Researcher: The binder covers a largely hydrophobic, helical surface of a Fic family protein from Bacillota, along with the neighbouring loops.

The target sequence is: MRESLSLGACSKNVKESINEIIQQNVESVDAAIRLCLYCMRTQIFNDGNKRAAVIFANLYLISQGGGLIIIPEKEIPEFKRLLVAYCEKQIDEEIIAFMKMKCWKKL

The starting minibinder, 71 residues long, is: MSIEEMMELFEEYDKNPPKSEKEAEIIYNAIKKMMGTKESDKIKQKALKIFIFLLYKEAVNGKSEFPGNLN

The predicted pose of the binder on its target:
């Protein structure tokens, strides 16, 4: 049973996890990507969880002067494949490298 | 302004999206001010404007699972 991870009902624990991700990542883009993936995996937003996760991560990244994360439409199939692998295995190296290479607009 | 507060503003925006670029510009300026973005911070300003207008265009054309492409 995975109630606590999938519901967003533990907003205190979610806030602690968000702060930990931010504190543990020196580069703002690394933090933003991990925030995005955390939100998608744990489904903390009610509707449009993936969309909300991208928006949340970008508001953070923009606030840090780190540019944008935009998943181009042509890259969405590969992003979804990597996201499934991340959620099943909780190994984030491949999807993070993908997002930096294909999705990060440094400006 | 906290990122949580910005997400709450987005949720309100999503329920009542702007119907014009002029309204999108007003929202951009409001969030820029709440974020504390200085006029000298050109990268932050550009990124925010691109992102807000992307969300506006998606709201007008039908929301997608992810924010759309930028040229």
């Amino acid at each position: 049973m995975r109630e606590s991870l999938s519901l967003g009902a533990c907003s205190k624990n979610v806030k602690e996890s968000i702060n930990e991700i931010i504190q543990q990542n020196v580069e703002s883009v690394d933090a933003a990507i991990r925030l995005c993936l955390y939100c998608m995996r744990t489904q903390i937003f009610n509707d449009g969880n993936k969309r909300a996760a991208v928006i949340f991560a970008n508001l953070y990244l923009i606030s840090q002067g780190g540019g944008l994360i935009i998943i181009p439409e042509k890259e969405i199939p590969e992003f979804k494949r990597l996201l499934v692998a991340y959620c099943e295995k909780q190994i984030d190296e491949e999807i993070i490298a993908f997002m930096k290479m294909k999705c990060w607009k440094k400006l | 302004m906290s990122i949580e507060e910005m997400m709450e503003l987005f949720e309100e925006y999503d329920k009542n999206p702007p119907k014009s670029e002029k309204e999108a510009e007003i929202i951009y300026n409001a969030i820029k001010k709440m974020m504390g973005t200085k006029e000298s911070d050109k990268i932050k300003q550009k990124a925010l404007k691109i992102f807000i207008f992307l969300l506006y265009k998606e709201a007008v054309n039908g929301k997608s699972e992810f924010p759309g492409n930028l040229n």

Modeller: Every structure and binding effect here is computed, not measured. Each variant is built on and compared with the incumbent, the best design so far.

Researcher: Binder Tyr13, in helix 1, has no steady target contact. How would you categorise p.Tyr13Leu?

Modeller: Strongly affinity-enhancing, by prediction. Leu13 packs against target Leu59, and binder Ile3 trades target Phe56 for Ile22. A compact aliphatic side chain probably suits this hydrophobic spot better than a bulky phenol. This variant becomes the incumbent.

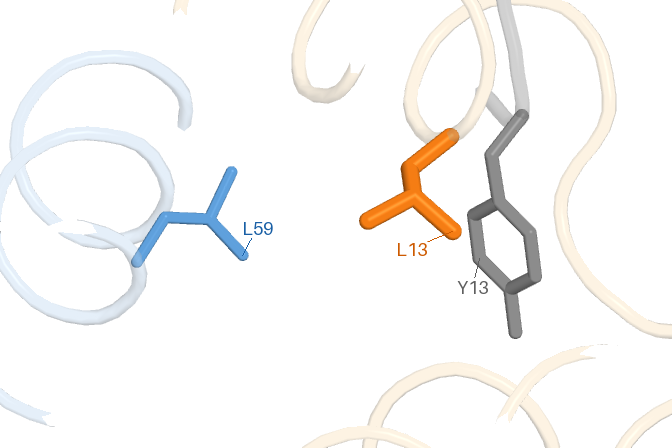
The p.Tyr13Leu swap beside target Leu59, with the old binder laid onto the new pose, the old side chain gray, the new one orange and the target blue. The close-ups each come from a single predicted structure, whose polar contacts are dashed; the discussion ignores those that don't recur across predictions.

Researcher: Binder Ala47, in helix 3, sits against target Ile62, Gly67 and Leu68. Would p.Ala47Glu improve on the incumbent?

Modeller: No, a predicted setback. Glu47 touches target Ile62, Gly65, Gly67 and Leu107 and hydrogen-bonds to the Gly67 backbone. Burying a carboxylate there likely costs more than the bond repays.

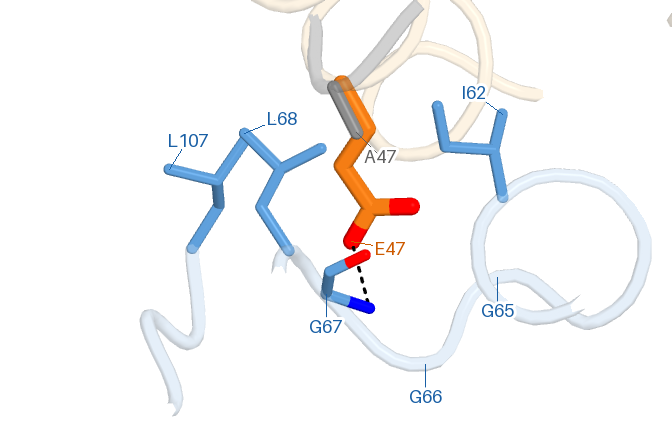
The p.Ala47Glu swap with target Ile62, Gly65, Gly67, Leu68 and Leu107.

Researcher: Binder Phe51, also in helix 3, contacts target Ile55, Asn58, Ile62 and Leu68. Does p.Phe51Ser improve or worsen binding?

Modeller: Worsens it, in the model. Ser51 only grazes target Ile62 and Leu68. A small polar side chain presumably leaves the ring's hydrophobic space unfilled, and new contacts elsewhere don't compensate.

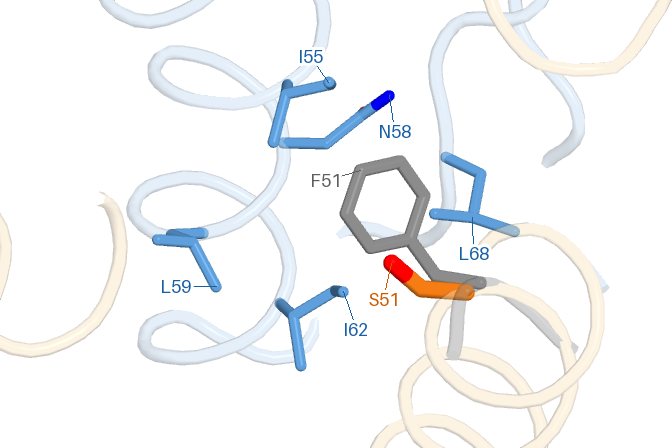
The p.Phe51Ser swap with target Ile55, Asn58, Leu59, Ile62 and Leu68.

Researcher: In binder helix 1, Met6 touches target Tyr60, and Met7 touches target Cys10 and Phe56. Binder Ala47 still meets target Ile62, Gly67 and Leu68. Briefly: p.Met6Leu/p.Met7Leu/p.Ala47Gly and binding?

Modeller: No predicted effect. Leu6 meets target Leu59 and Tyr60, binder Leu7 meets target Leu5 and Phe56, and Gly47 makes only faint contact. The leucines plausibly preserve the hydrophobic face, though gains and losses could cancel. A tie leaves the incumbent in place.

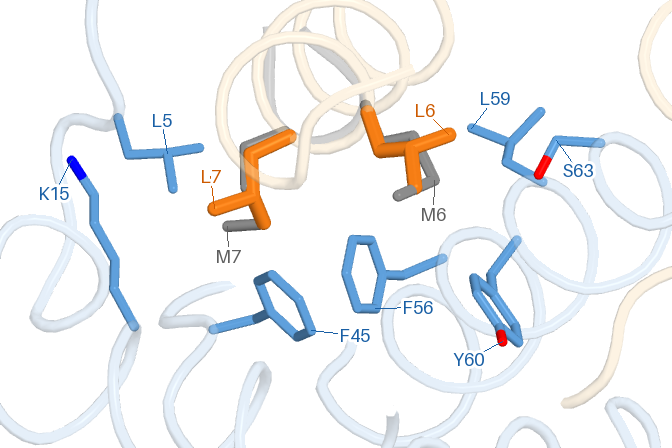
The p.Met6Leu/p.Met7Leu swaps with target Leu5, Phe56, Leu59 and Tyr60.

Researcher: Binder Glu4 in helix 1 and Glu58 in helix 3 form salt bridges with target Lys15 and Arg51, respectively. Binder Phe10 rests on target Phe45, Ala52 and Ile55. Categorise p.Glu4Ala/p.Phe10Trp/p.Glu58Gln.

Modeller: Affinity-neutral, as computed. Ala4 loses steady contact, Trp10 keeps the old ring's partners and adds target Phe56, and Gln58 hydrogen-bonds to target Arg51. Either the salt bridges contribute little or the new contacts offset their loss.

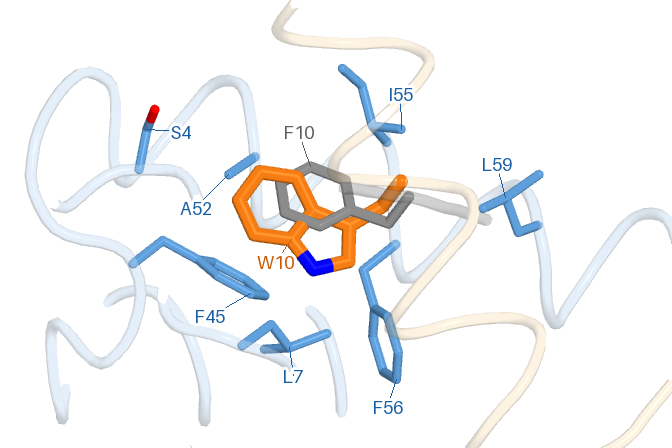
The p.Phe10Trp swap with target Phe45, Ala52, Ile55 and Phe56.

Researcher: Binder Leu9, in helix 1, leans on target Leu59. Would p.Leu9Trp be a step up?

Modeller: No, it's predicted to be a lateral change. Trp9 merely brushes Leu59, and binder Met7 loses target Phe56. The larger ring apparently finds nothing extra to grip.

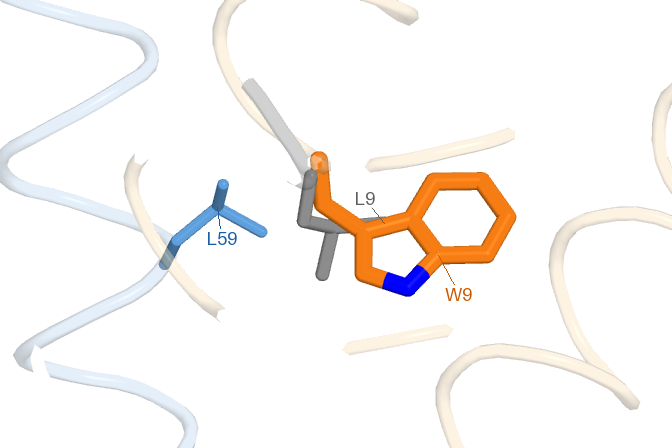
The p.Leu9Trp swap beside target Leu59.

Researcher: Binder Met35, in helix 2, touches target Ile62 and Ser63. Can you tell me whether p.Met35Ile improves or worsens binding?

Modeller: Neither; the prediction looks neutral. Ile35 hardly reaches target Ile62, and binder Leu9 loses target Leu59. That suggests these contacts are peripheral.

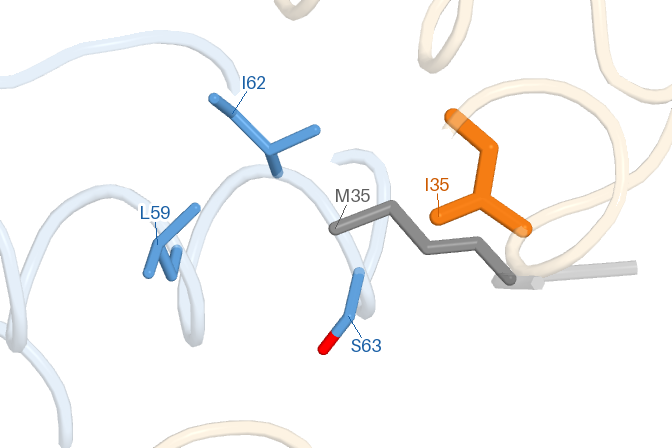
The p.Met35Ile swap with target Leu59, Ile62 and Ser63.

Researcher: Binder Met6 touches target Tyr60. In the binder's loops, Thr37 has no steady partner, while Phe66 contacts target Lys50, Ile71, Ile76 and Phe79. Briefly: p.Met6Leu/p.Thr37Phe/p.Phe66Trp and binding?

Modeller: Improves it, by prediction, so all three swaps join the incumbent. Leu6 adds target Leu59, Phe37 settles on target Ile62 and Ser63, and Trp66 adds target Met40 and Lys80. Meanwhile binder Met35 loses target Ile62, and binder Lys44 loses its hydrogen bond to the target's Ser63 backbone. Broader hydrophobic coverage may explain the gain, but no single swap can take the credit.

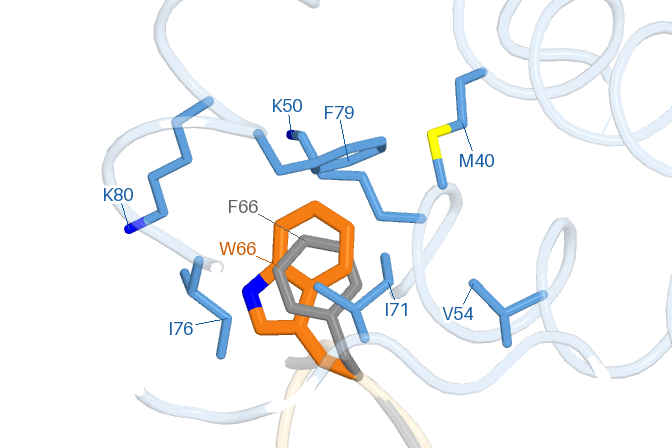
The p.Phe66Trp swap with target Met40, Lys50, Ile71, Ile76, Phe79 and Lys80.

Researcher: Binder Ile3, in helix 1, lies against target Ile18 and Ile22, while binder Glu4 and Glu58 pair with target Lys15 and Arg51. Categorise p.Ile3Lys/p.Glu4Phe/p.Glu58Lys.

Modeller: Strongly affinity-reducing, in the model. Lys3 keeps the packing and hydrogen-bonds to target Asn19, Phe4 rests on target Lys15, and Lys58 has no steady contact. The salt bridges are gone, and adding positive charge near basic target residues probably hurts too, though the swaps can't be separated.

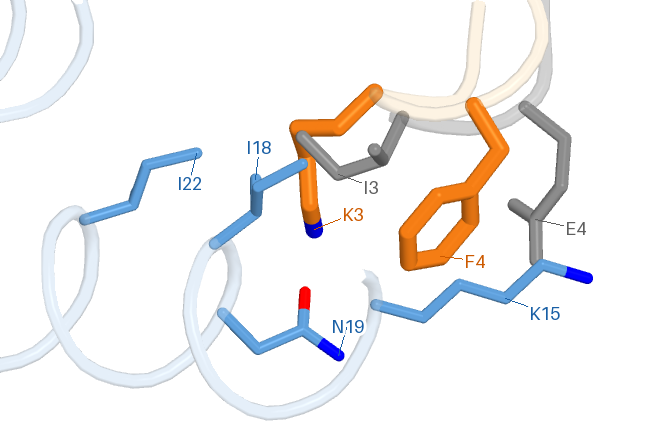
The p.Ile3Lys/p.Glu4Phe swaps with target Lys15, Ile18, Asn19 and Ile22.

Researcher: Back to binder Leu9, on target Leu59. Would replacing the incumbent with the p.Leu9Met variant help?

Modeller: No, the computed change is lateral. Met9 only skims Leu59, while contacts in the binder's tail rearrange. As with tryptophan, loosening this contact seems to matter little.

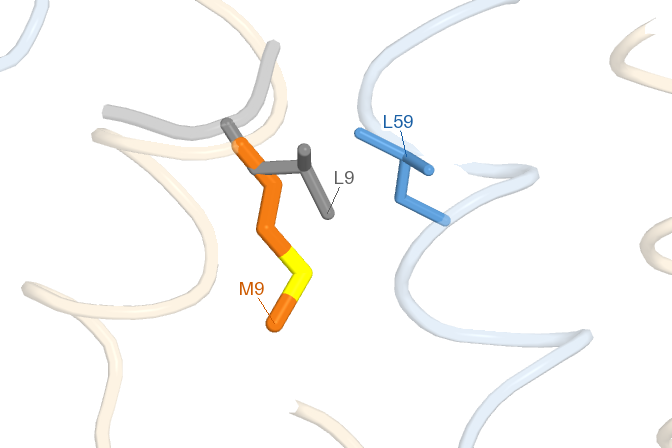
The p.Leu9Met swap beside target Leu59.

Researcher: Binder Leu6 packs against target Leu59 and Tyr60. Does p.Leu6Asp improve or worsen binding?

Modeller: The prediction is that it worsens it. Asp6 only grazes target Phe56 and Leu59, and the binder shifts position. A short, charged side chain is probably a poor match for a hydrophobic patch that accepts methionine or leucine.

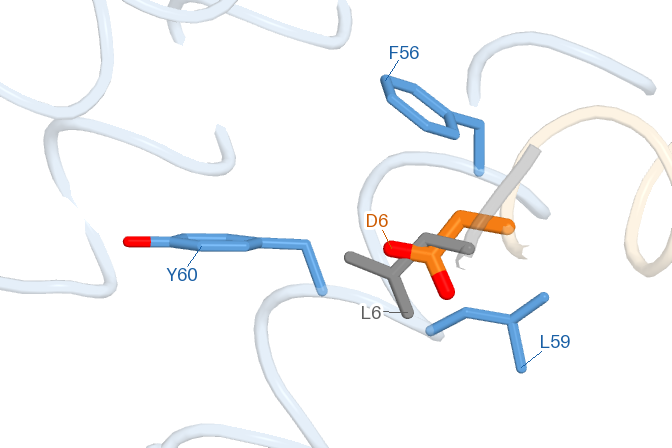
The p.Leu6Asp swap with target Phe56, Leu59 and Tyr60.

Researcher: In binder helix 3, Lys44 touches target Gly65, and Ala47 touches target Gly67 and Leu68. The binder's terminal Asn71 brushes target Glu73. Briefly: p.Lys44Gln/p.Ala47Tyr/p.Asn71Lys and binding?

Modeller: Impairs it, as modelled. Gln44 keeps target Gly65, and Lys71 has no steady partner. Tyr47 spreads onto target Ile62, Gly65, Lys106 and Leu107, hydrogen-bonding to the Leu107 backbone. The added contacts don't explain the loss. Tyrosine may be too bulky here, but the other swaps could be responsible.

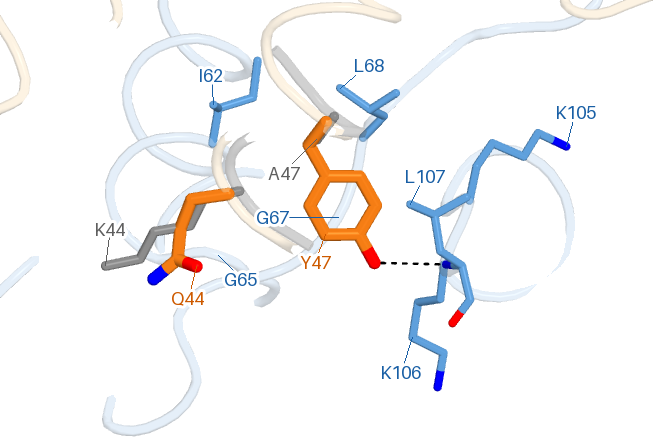
The p.Lys44Gln/p.Ala47Tyr swaps with target Ile62, Gly65, Gly67, Leu68, Lys106 and Leu107.

Researcher: Take binder Lys44 alone, against target Gly65. How would you categorise p.Lys44Leu?

Modeller: Strongly affinity-reducing, by prediction. Leu44 still touches Gly65, but the binder sits differently: its Phe37 loses target Ser63, its Lys46 loses target Leu107, and its Leu70 gains target Lys50, Ile76 and Phe79. Lysine may help set the binding orientation, though the local contact doesn't explain so large a drop.

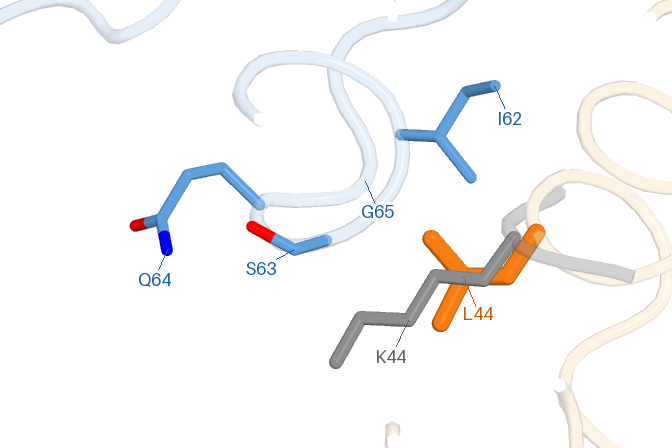
The p.Lys44Leu swap with target Ile62, Ser63, Gln64 and Gly65.

Researcher: Binder Glu4, Leu9 and Glu58 meet target Lys15, Leu59 and Arg51, respectively. Would p.Glu4Asp/p.Leu9Glu/p.Glu58Met improve on the incumbent?

Modeller: No, a computed setback. Asp4 preserves its salt bridge, Glu9 scarcely reaches target Leu59, and Met58 has no steady contact. Losing the pairing with target Arg51, or putting charge beside a hydrophobic patch, could account for it.

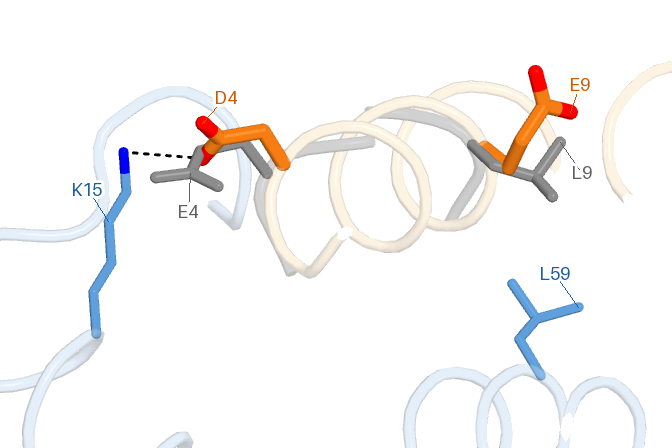
The p.Glu4Asp/p.Leu9Glu swaps with target Lys15 and Leu59.

Researcher: Binder Pro67, in the tail loop, rests on target Arg51, Val54 and Ile55. Does p.Pro67Gln improve or worsen binding?

Modeller: Neither; it looks neutral in the model. Gln67 keeps only target Arg51, but binder Trp66 picks up target Val54 and Ile55, which may compensate.

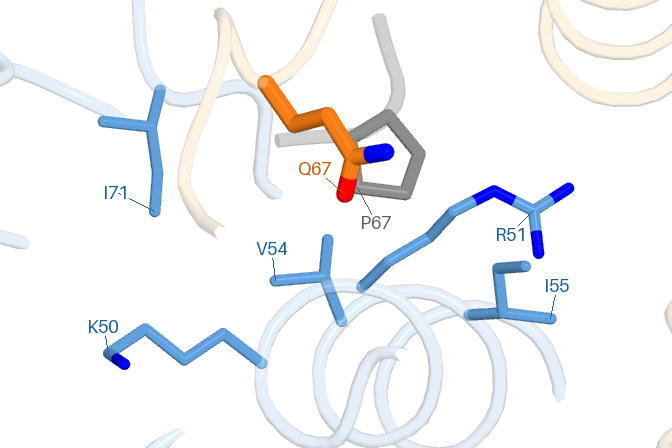
The p.Pro67Gln swap with target Lys50, Arg51, Val54, Ile55 and Ile71.

Researcher: Binder Ala47 meets target Gly67 and Leu68, and binder Pro67 meets target Arg51, Val54 and Ile55. Binder Trp66 contacts target Met40, Lys50, Ile71, Ile76, Phe79 and Lys80. Briefly: p.Ala47Gly/p.Trp66Phe/p.Pro67Phe and binding?

Modeller: No effect is predicted. The binder repositions, with Gly47 making only light contact. Phe66 moves to target Val54 and Ile55 and forms a backbone hydrogen bond with target Ile71, while Phe67 takes over most of the tryptophan's site. One ring seems to stand in for another.

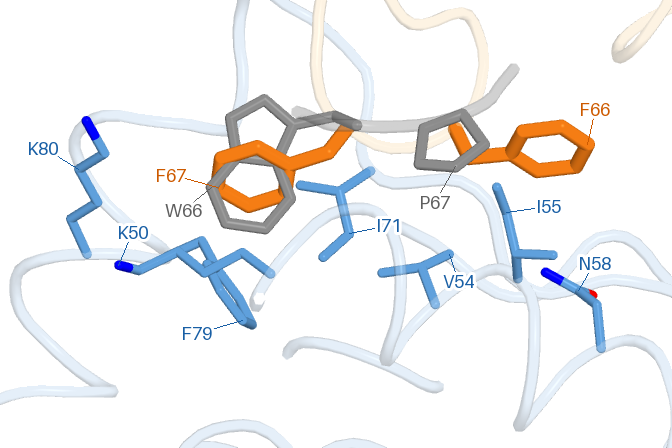
The p.Trp66Phe/p.Pro67Phe swaps with target Lys50, Val54, Ile55, Ile71, Phe79 and Lys80, the old binder laid onto the new pose.

Researcher: The incumbent's Trp66 occupies that same site, around target Ile71, Ile76 and Phe79. Categorise p.Trp66Lys.

Modeller: Affinity-neutral, as computed. Lys66 only brushes target Ile70 and Ile71, the binder shifts, and its Leu54 gains target Ile70. The contacts don't explain why losing so much packing costs so little, but the result cautions against crediting tryptophan for the earlier gain.

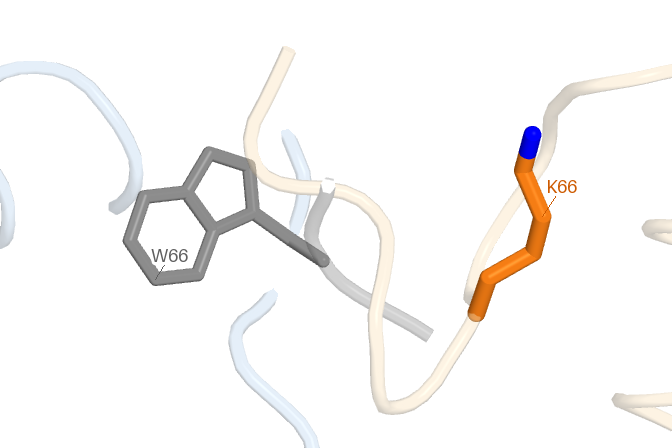
The p.Trp66Lys swap, with no target residue close enough to be drawn.

Researcher: Which design is best overall?

Modeller: The one carrying p.Met6Leu/p.Tyr13Leu/p.Thr37Phe/p.Phe66Trp. It is predicted to bind far better than the start, with a confidently modelled interface.

Its sequence is: MSIEELMELFEELDKNPPKSEKEAEIIYNAIKKMMGFKESDKIKQKALKIFIFLLYKEAVNGKSEWPGNLN

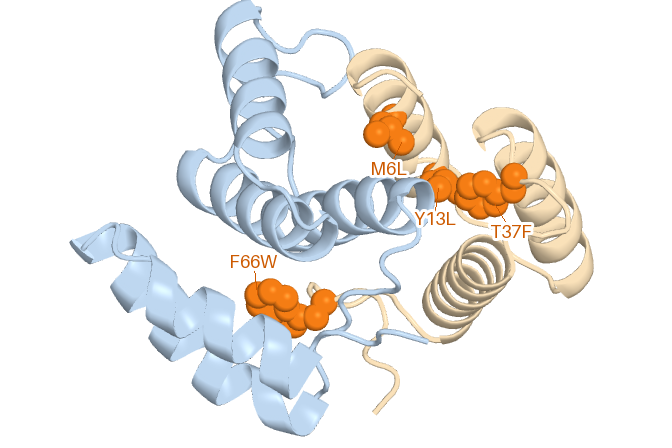
The whole final complex, with the target pale blue, the binder pale orange and the side chains that differ from the start as orange spheres.

Researcher: What does this target want from a binder?

Modeller: The predictions favour hydrophobic coverage of the target helix running through Ile55, Leu59 and Ile62. On the binder, that means leucine at 13, a large hydrophobic residue like phenylalanine at 51, and leucine or methionine at 6. Aromatic rings at binder positions 10 and 37 fit too, though neither is tested alone.

They also favour a small residue at binder position 47, lysine at 44 and, less certainly, glutamate or glutamine at 58 to engage target Arg51. Binder positions 9, 35, 66 and 67 tolerate the single swaps tried. The changes to avoid are acidic residues at binder positions 6 and 47, a small polar one at 51, leucine at 44, and probably added positive charge facing target Lys15 and Arg51.